# A minibinder for an archaeal 4Fe-4S dicluster protein

The starting design is a 64-residue minibinder that lays two helices and their connecting loop against a 4Fe-4S dicluster domain-containing protein from a Candidatus Bathyarchaeota archaeon. All structures and binding effects described here come from computation, and none is measured.

Target: MKKFKFVYCDPFKCVGCGICEYACSLKHENALSAATSRIRTVRIYPHRNVAITCVLCEDPPCVKACPRDALEQNEEGVITVKEEKCVGCGLCVESCDFGAITLHPKGRIPIVCDLCDGSLLCVEVCPEDALDLTTKDIQAQLKRVKAAKSLTGAINP

Starting binder: GEHERMREVYKRSSKRLIMLILRYKFKEKEQKRRAFFNIYLKYKKYGASEEELREAMRLYRRLQ

Backbone model:
């Protein structure tokens, strides 16, 4: 069984500062914008914080949900988007249990963590070293995301 | 207290992001300038000393 590495956030270290979002948007958008970030910090009352991004599922529901076959999973587990096939319907967004894939505000093309070709700028900038590339415990991360959704509403707007 | 700890965390994260911005290859100098000053102001807001701010500015000017 092939397990893909993903950017894991330790909620006991994360302080919810959001700097990882700026690092991500810098890499992908050449600008500092949380709105186009592919990693998102969630502040969960009382005082729990976690940064959520794609966990590179073995059987990604976002790929299965696309009626246009615009999404594919590559050999590293990264979800890639064929923009010419995408119609901006958002079914991939609705299918993700983690809120990790969203539509770009300009043009409604899906954006999702692609591991930055190994750069991992979000990991580099974290002041608490809460982020790491690992295969560690996807089930614990899923439980945290589900708890966040039940207490604070949706992780995505 | 917790507020003081959070300020120190935000200061460190701002410094780390400044260092990333300085080495990142922007397509245009104006993009780099806007990114640097956006985070420089946060760095100052979260308690960077005058010496720390001068060092950040020195590196920015040197690495244009």

On the binder's first helix, Leu17 and Leu20 cover a hydrophobic patch that includes target Ile19, Tyr22, Leu26 and Val125. Binder Arg12, Arg16 and Arg23 pair with target Glu128, Asp129 and Glu124, respectively. The loop touches target Leu26, and the second helix rests against target Leu32. Each mutant is compared with the template, the best design so far.

## The first helix and its neighbours

Problem: Verdict on p.Arg16Trp?

Solution: Detrimental to predicted binding. Binder Arg16 lies along target Val125, Cys126 and Pro127, hydrogen-bonds to the Cys126 backbone and forms a salt bridge with Asp129. Tryptophan offers surface but no charge, which may be why the mutant has no reliable placement.

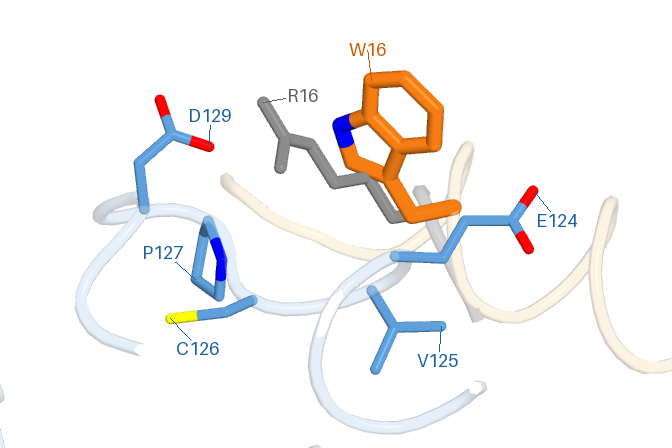
Position 16 in p.Arg16Trp beside target Val125, Cys126 and Asp129, with the old side chain gray, the new one orange and target residues blue. In every panel, a dashed line is a polar contact in that particular model; a bond that most other predictions lack is treated as absent in the text.

Problem: What's the verdict on p.Arg5Gly, p.Tyr24Leu and p.Ala35Gly together?

Solution: Unfavourable, with weaker predicted binding. In the template, Arg5 grazes target Val15, Tyr24 engages target Leu26 and Lys27, and Ala35 meets target Leu32. The mutant's position is uncertain. Leucine lacks tyrosine's hydroxyl and glycines tend to loosen helices, but these effects cannot be separated.

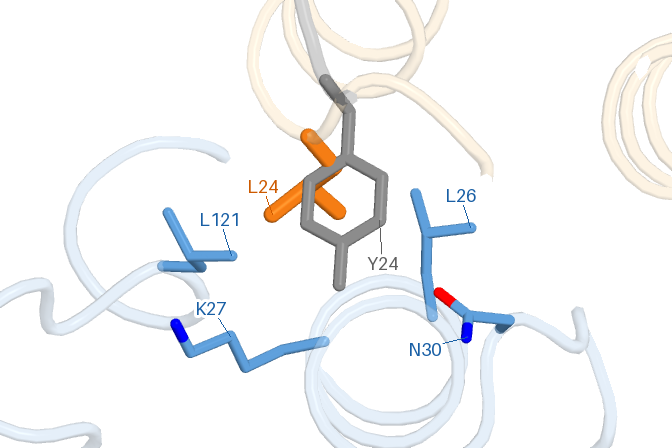
The p.Tyr24Leu replacement near target Leu26, Lys27 and Leu121.

Problem: Is the mutant with p.Arg5Ile, p.Leu17Lys and p.Phe26Met a stronger or weaker binder than the template?

Solution: A weaker one, as modelled, with no settled binding mode. Binder Leu17 had covered target Ile19 and Tyr22, and Phe26 had touched target Leu26. Putting lysine's charge on a hydrophobic patch is a plausible cost, though it is not tested alone.

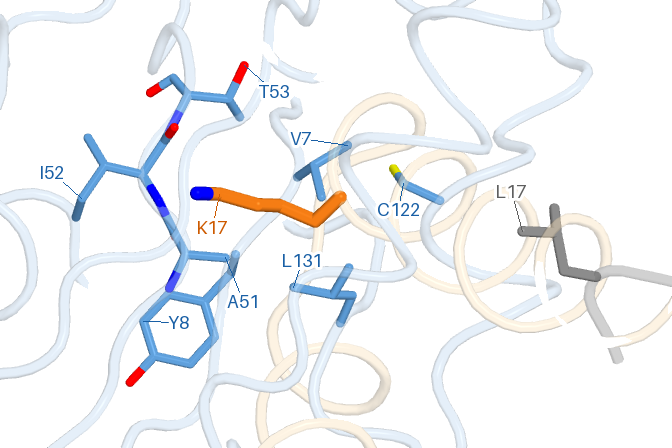
The p.Leu17Lys replacement, overlaid on the earlier design's pose, with target Val7, Tyr8 and Ile52 drawn.

Problem: What does p.Arg16Val do to binding?

Solution: It weakens predicted binding, and the docking becomes doubtful. Valine is short and nonpolar, so it cannot reproduce arginine's bonds to the target's Cys126 backbone and Asp129. A small hydrophobic residue seems no remedy for what tryptophan lacked.

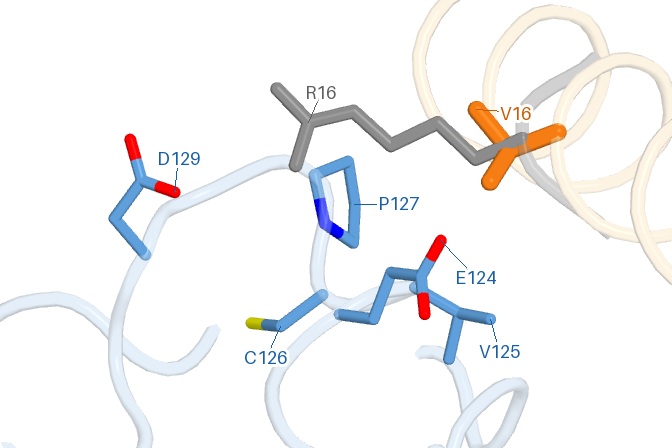
The p.Arg16Val replacement beside target Cys126, Pro127 and Asp129.

Problem: Imagine the template with only p.Arg16Tyr. How would its affinity compare?

Solution: Lower predicted affinity, again without a dependable pose. Tyrosine can donate a hydrogen bond but cannot form a salt bridge with target Asp129. Together, these mutants suggest that the site favours a long, flexible, positive side chain.

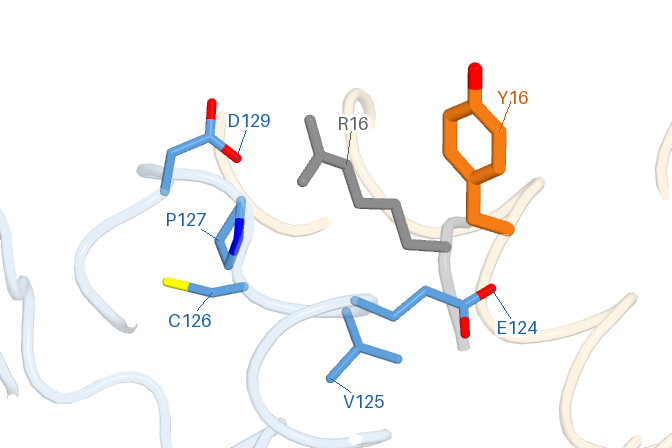
The p.Arg16Tyr replacement, superimposed on the earlier pose, near target Cys126 and Asp129.

Problem: Give a verdict on p.Leu17Trp, p.Tyr24Trp and p.Ala35Phe: tighter, looser or the same?

Solution: Looser, by prediction. The original residues touch target Ile19, Tyr22, Leu26, Lys27 and Leu32. Every replacement adds bulk, so crowding is a reasonable guess, but the complex is too uncertain to locate a clash.

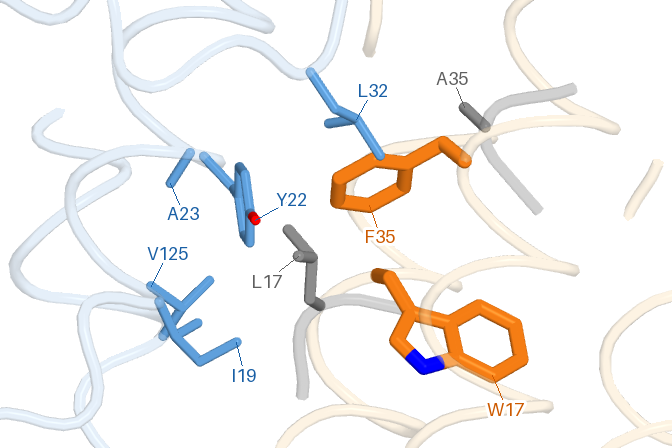
The p.Leu17Trp and p.Ala35Phe replacements, set on the earlier pose, near target Ile19, Tyr22 and Leu32.

## The loop and flanking helices

Problem: Verdict on p.Glu2Tyr with p.Phe26Leu?

Solution: Strongly beneficial in the prediction, and this mutant becomes the template. Binder Phe26 touched only target Leu26, whereas leucine also reaches target Leu32, as binder Leu17 now does. Binder Arg12 and Arg16 gain hydrogen bonds to the target backbone at Pro127 and Val125, while some packing there is lost. Binder position 2 makes no lasting contact either way. A better loop fit is plausible, but neither replacement is isolated.

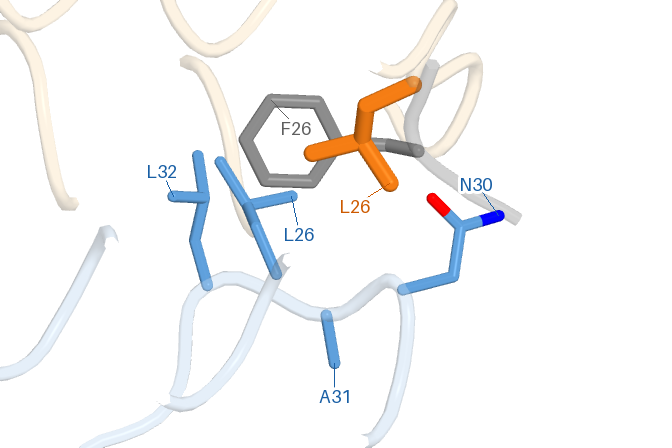
The p.Phe26Leu replacement near target Leu26 and Leu32, with the old binder overlaid on the new pose.

Problem: What's the verdict on p.Arg5Asp, p.Leu17Lys and p.Tyr24Val?

Solution: Very unfavourable, with much weaker predicted binding and no trustworthy placement. In this template, Arg5 pairs with target Glu128, Leu17 touches target Ile19 and Leu32, and Tyr24 lies against target Leu26, Lys27 and Leu121. Charge repulsion, a buried lysine and lost ring surface could all contribute.

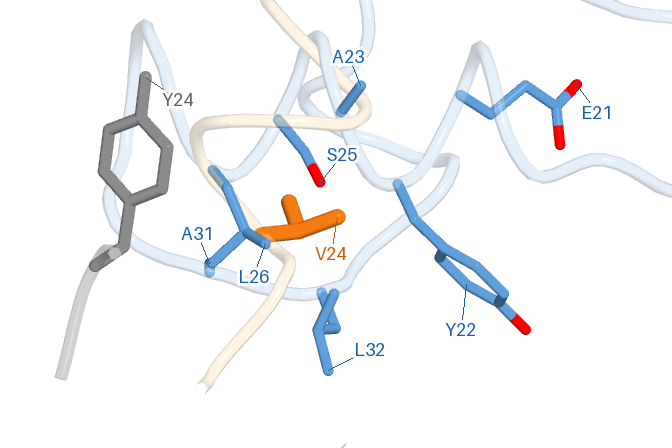
The p.Tyr24Val replacement, placed on the earlier pose, with target Tyr22, Leu26 and Leu32 drawn.

Problem: Does p.Leu26Asn make a stronger or weaker binder?

Solution: A stronger one, as computed, and it is carried forward. Asparagine gives up target Leu32 but stays against target Leu26 and hydrogen-bonds to both the backbone and side chain of target Asn30. The backbone of binder Tyr24 also bonds to Asn30. This edge of the hydrophobic patch apparently rewards a small, well-placed amide.

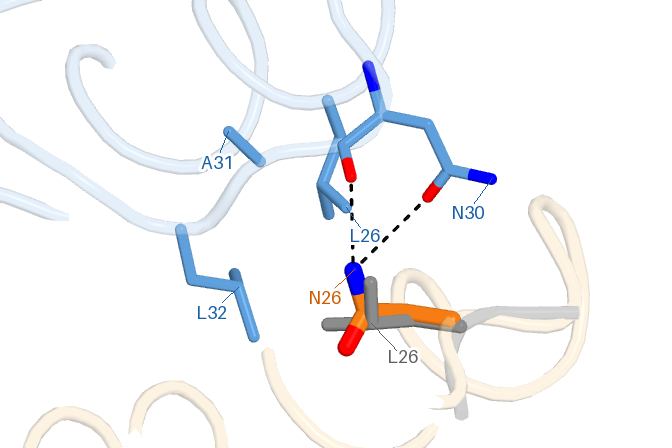
The p.Leu26Asn replacement beside target Leu26, Asn30 and Leu32.

Problem: What do p.Tyr24Phe, p.Asn26Leu and p.Asn38Glu do to binding?

Solution: Nothing notable; predicted binding holds steady, and the template stays. Phe24 keeps tyrosine's packing, and Glu38 keeps a hydrogen bond to target Tyr22. Binder positions 24 and 26 lose their bonds to target Asn30, while the restored leucine regains target Leu32. Since leucine previously did less well than asparagine, the other replacements may be compensating.

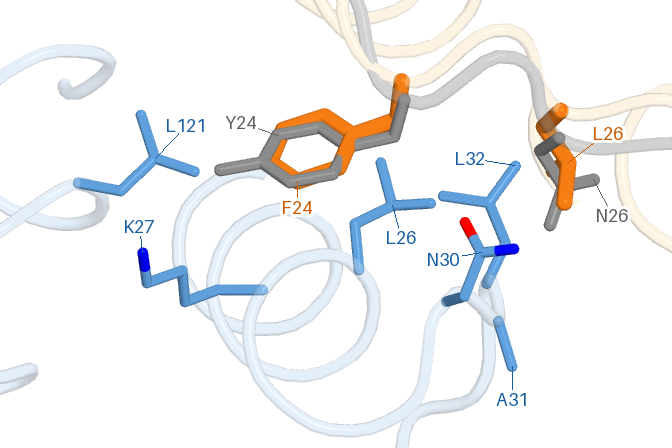
The p.Tyr24Phe and p.Asn26Leu replacements near target Leu26, Lys27, Asn30 and Leu32.

## The hydrophobic centre and second helix

Problem: Imagine the template with just p.Leu17Phe and p.Gln31Ile. How would its affinity compare?

Solution: Much lower predicted affinity, with the binding mode unresolved. Binder Leu17 fits against target Ile19 and Tyr22, while Gln31 touches target Ala31 and hydrogen-bonds to the Leu32 backbone. Phenylalanine may crowd the first site, and isoleucine's side chain cannot make that bond. Either could matter.

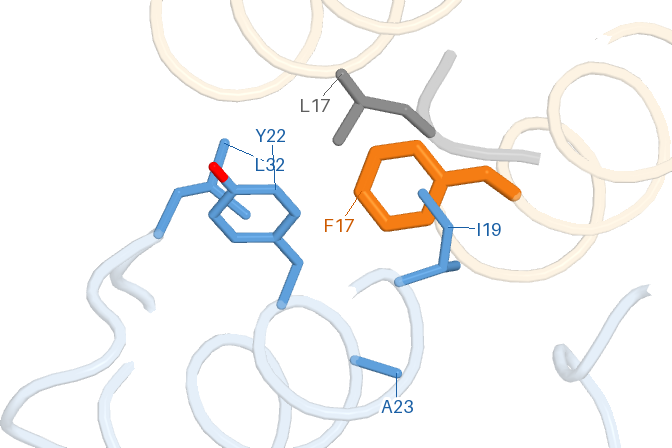
The p.Leu17Phe replacement beside target Ile19, Tyr22 and Leu32.

Problem: Give a verdict on p.Asn38Glu alone: tighter, looser or the same?

Solution: About the same in the model, so Asn38 stays. Both side chains hydrogen-bond to target Tyr22. Either an amide or a carboxylate can accept a bond from tyrosine's hydroxyl, which probably explains the tolerance.

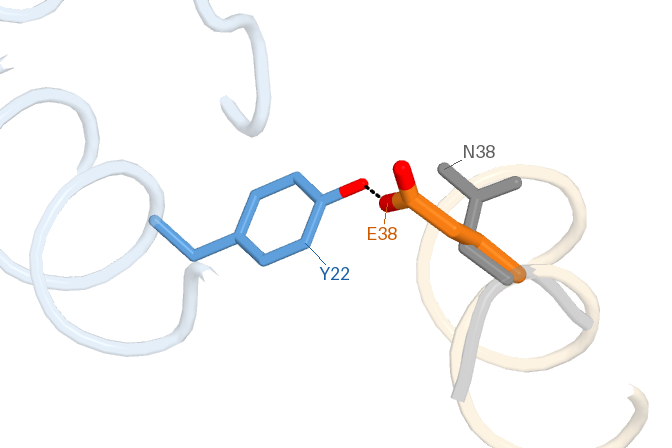
The p.Asn38Glu replacement beside target Tyr22.

Problem: Verdict on p.Leu17Ile, p.Arg23Lys and p.Tyr24Phe?

Solution: Severely detrimental to predicted binding, and no convincing pose emerges. Isoleucine changes the shape presented to target Ile19 and Tyr22, and lysine shortens the reach toward target Glu124. Phe24 was tolerated in an earlier combination, so suspicion falls on the other replacements, conservative though they look.

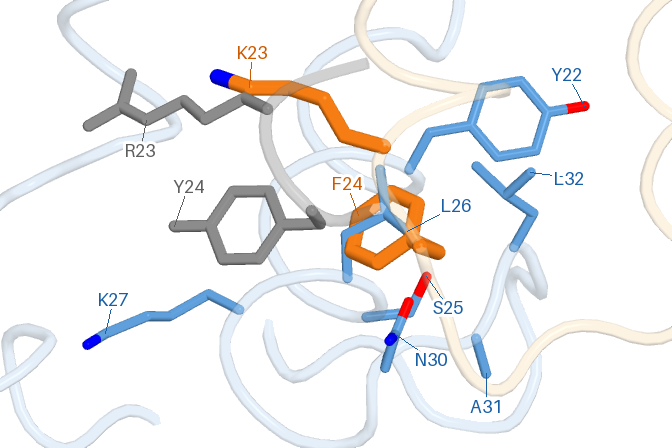
The p.Tyr24Phe and p.Arg23Lys replacements, overlaid on the earlier pose, with target Leu26, Lys27 and Asn30 drawn.

Problem: What's the verdict on p.Ser13Val, p.Tyr24Phe and p.Lys32Ile?

Solution: Favourable: predicted binding improves, and all three enter the template. Serine only brushed target Cys17, Ile19 and Pro127, whereas valine nestles against them. Phe24 keeps tyrosine's contacts, and binder Ile32, like the lysine before it, touches target Leu32. Binder Lys42 and Tyr43 now reach target Cys17, while binder Tyr10 loses it. Fuller hydrophobic packing may explain the gain, but the credit cannot be divided.

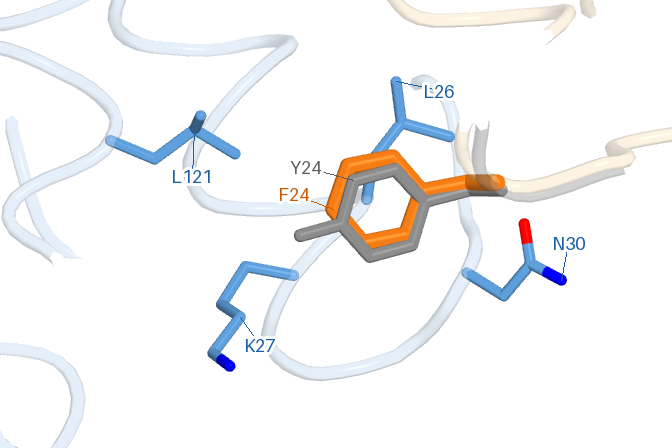
The p.Tyr24Phe replacement against target Leu26, Lys27 and Leu121.

## Around target Cys17 and Pro127

Problem: Is the p.Ile39Met mutant a stronger or weaker binder?

Solution: Neither; it is expected to bind about equally, and Ile39 stays. Both hydrophobic side chains rest on target Tyr22. Binder Val9 and Tyr10 gain contacts while Arg16, Leu17 and Lys42 lose some, and these shifts seem to cancel.

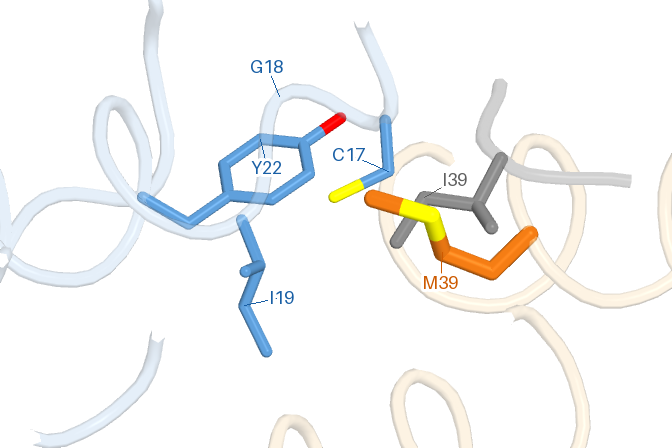
The p.Ile39Met replacement near target Ile19 and Tyr22.

Problem: What does p.Lys42Asp do to binding?

Solution: It weakens predicted binding. Lysine lay against target Cys17 and hydrogen-bonded to its backbone; aspartate instead forms a salt bridge with target Arg43. Binder Leu17, Ala35 and Ile39 also lose hydrophobic contacts. The new charge pair, and some packing gained on the first helix, apparently fail to repay these losses.

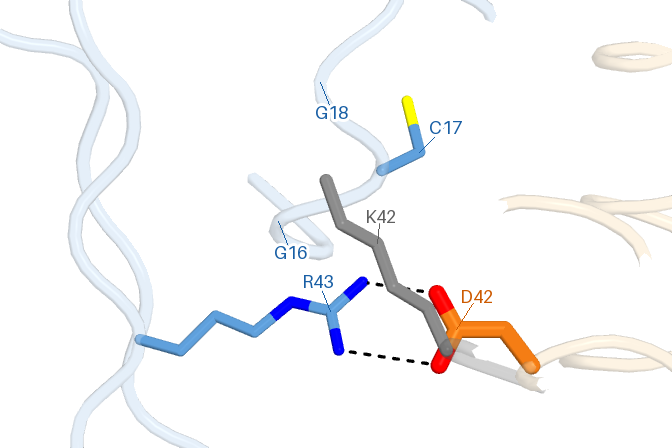
The p.Lys42Asp replacement near target Cys17 and Arg43.

Problem: Imagine a mutant differing only by p.Val13Phe, p.Gln31Tyr and p.Ile32Val. How would its affinity compare?

Solution: Far lower predicted affinity, with no clear placement. Binder Val13 fits among target Cys17, Ile19 and Pro127, where a ring may be too large. Binder Gln31 and Ile32 both engage target Leu32, and changing them could also cost a backbone hydrogen bond and some packing.

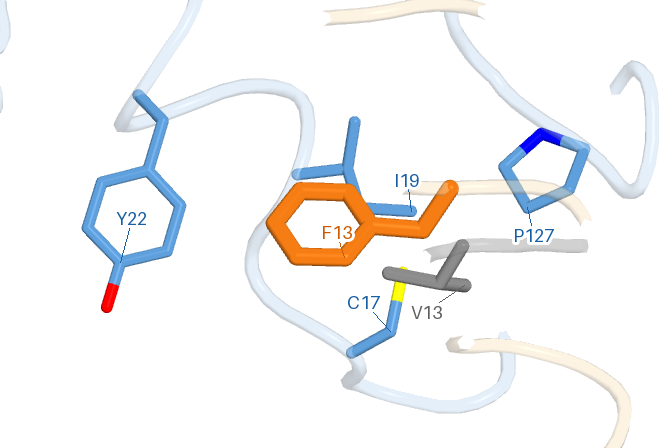
The p.Val13Phe replacement among target Cys17, Ile19 and Pro127.

Problem: Give a verdict on p.Arg12Ile: tighter, looser or the same?

Solution: Much looser, as predicted, and the pose becomes unreliable. Binder Arg12 forms a salt bridge with target Glu128, which isoleucine cannot do. Because this replacement comes alone, it suggests that the charge pair helps anchor the first helix.

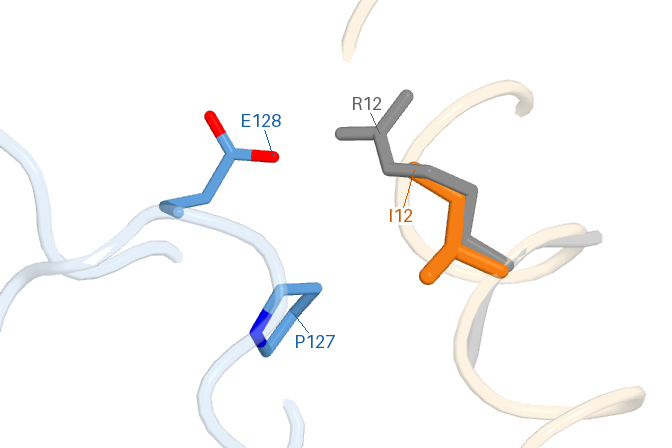
The p.Arg12Ile replacement, superimposed on the earlier pose, beside target Pro127 and Glu128.

## The whole interface

The best design carries p.Glu2Tyr, p.Ser13Val, p.Tyr24Phe, p.Phe26Asn and p.Lys32Ile. It is predicted to bind far better than the start, with a confidently modelled interface.

Final binder: GYHERMREVYKRVSKRLIMLILRFKNKEKEQIRRAFFNIYLKYKKYGASEEELREAMRLYRRLQ

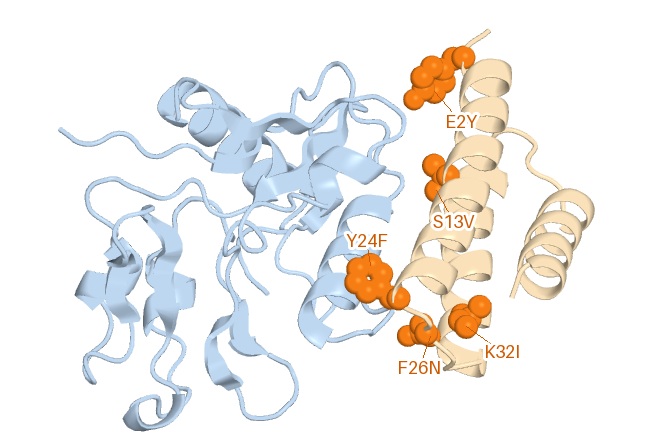
The final complex, with the target pale blue, the binder pale orange and side chains that differ from the start as orange spheres.

The predictions favour a snug hydrophobic centre: binder Val13, Leu17, Leu20 and Phe24 over the patch running from target Cys17 and Ile19 to Leu26 and Leu121, with binder Ile32 on target Leu32. The evidence here comes from contacts and combined replacements.

Around that centre, they favour long, positive side chains: binder Arg12 at target Glu128, Arg16 at the Val125 and Cys126 backbone, Lys42 at Cys17 and, less certainly, Arg23 at Glu124. The loop prefers a small amide, binder Asn26, facing target Asn30. Near target Tyr22 there is latitude, with asparagine or glutamate at binder position 38 and isoleucine or methionine at 39.

The predictions argue against uncharged replacements for binder Arg12 or Arg16 and against aspartate at 42. More tentatively, they warn against charge or reshaping at binder position 17, loss of the ring at 24, hydrophobic replacements for Gln31, and bulky rings at 13 or 35.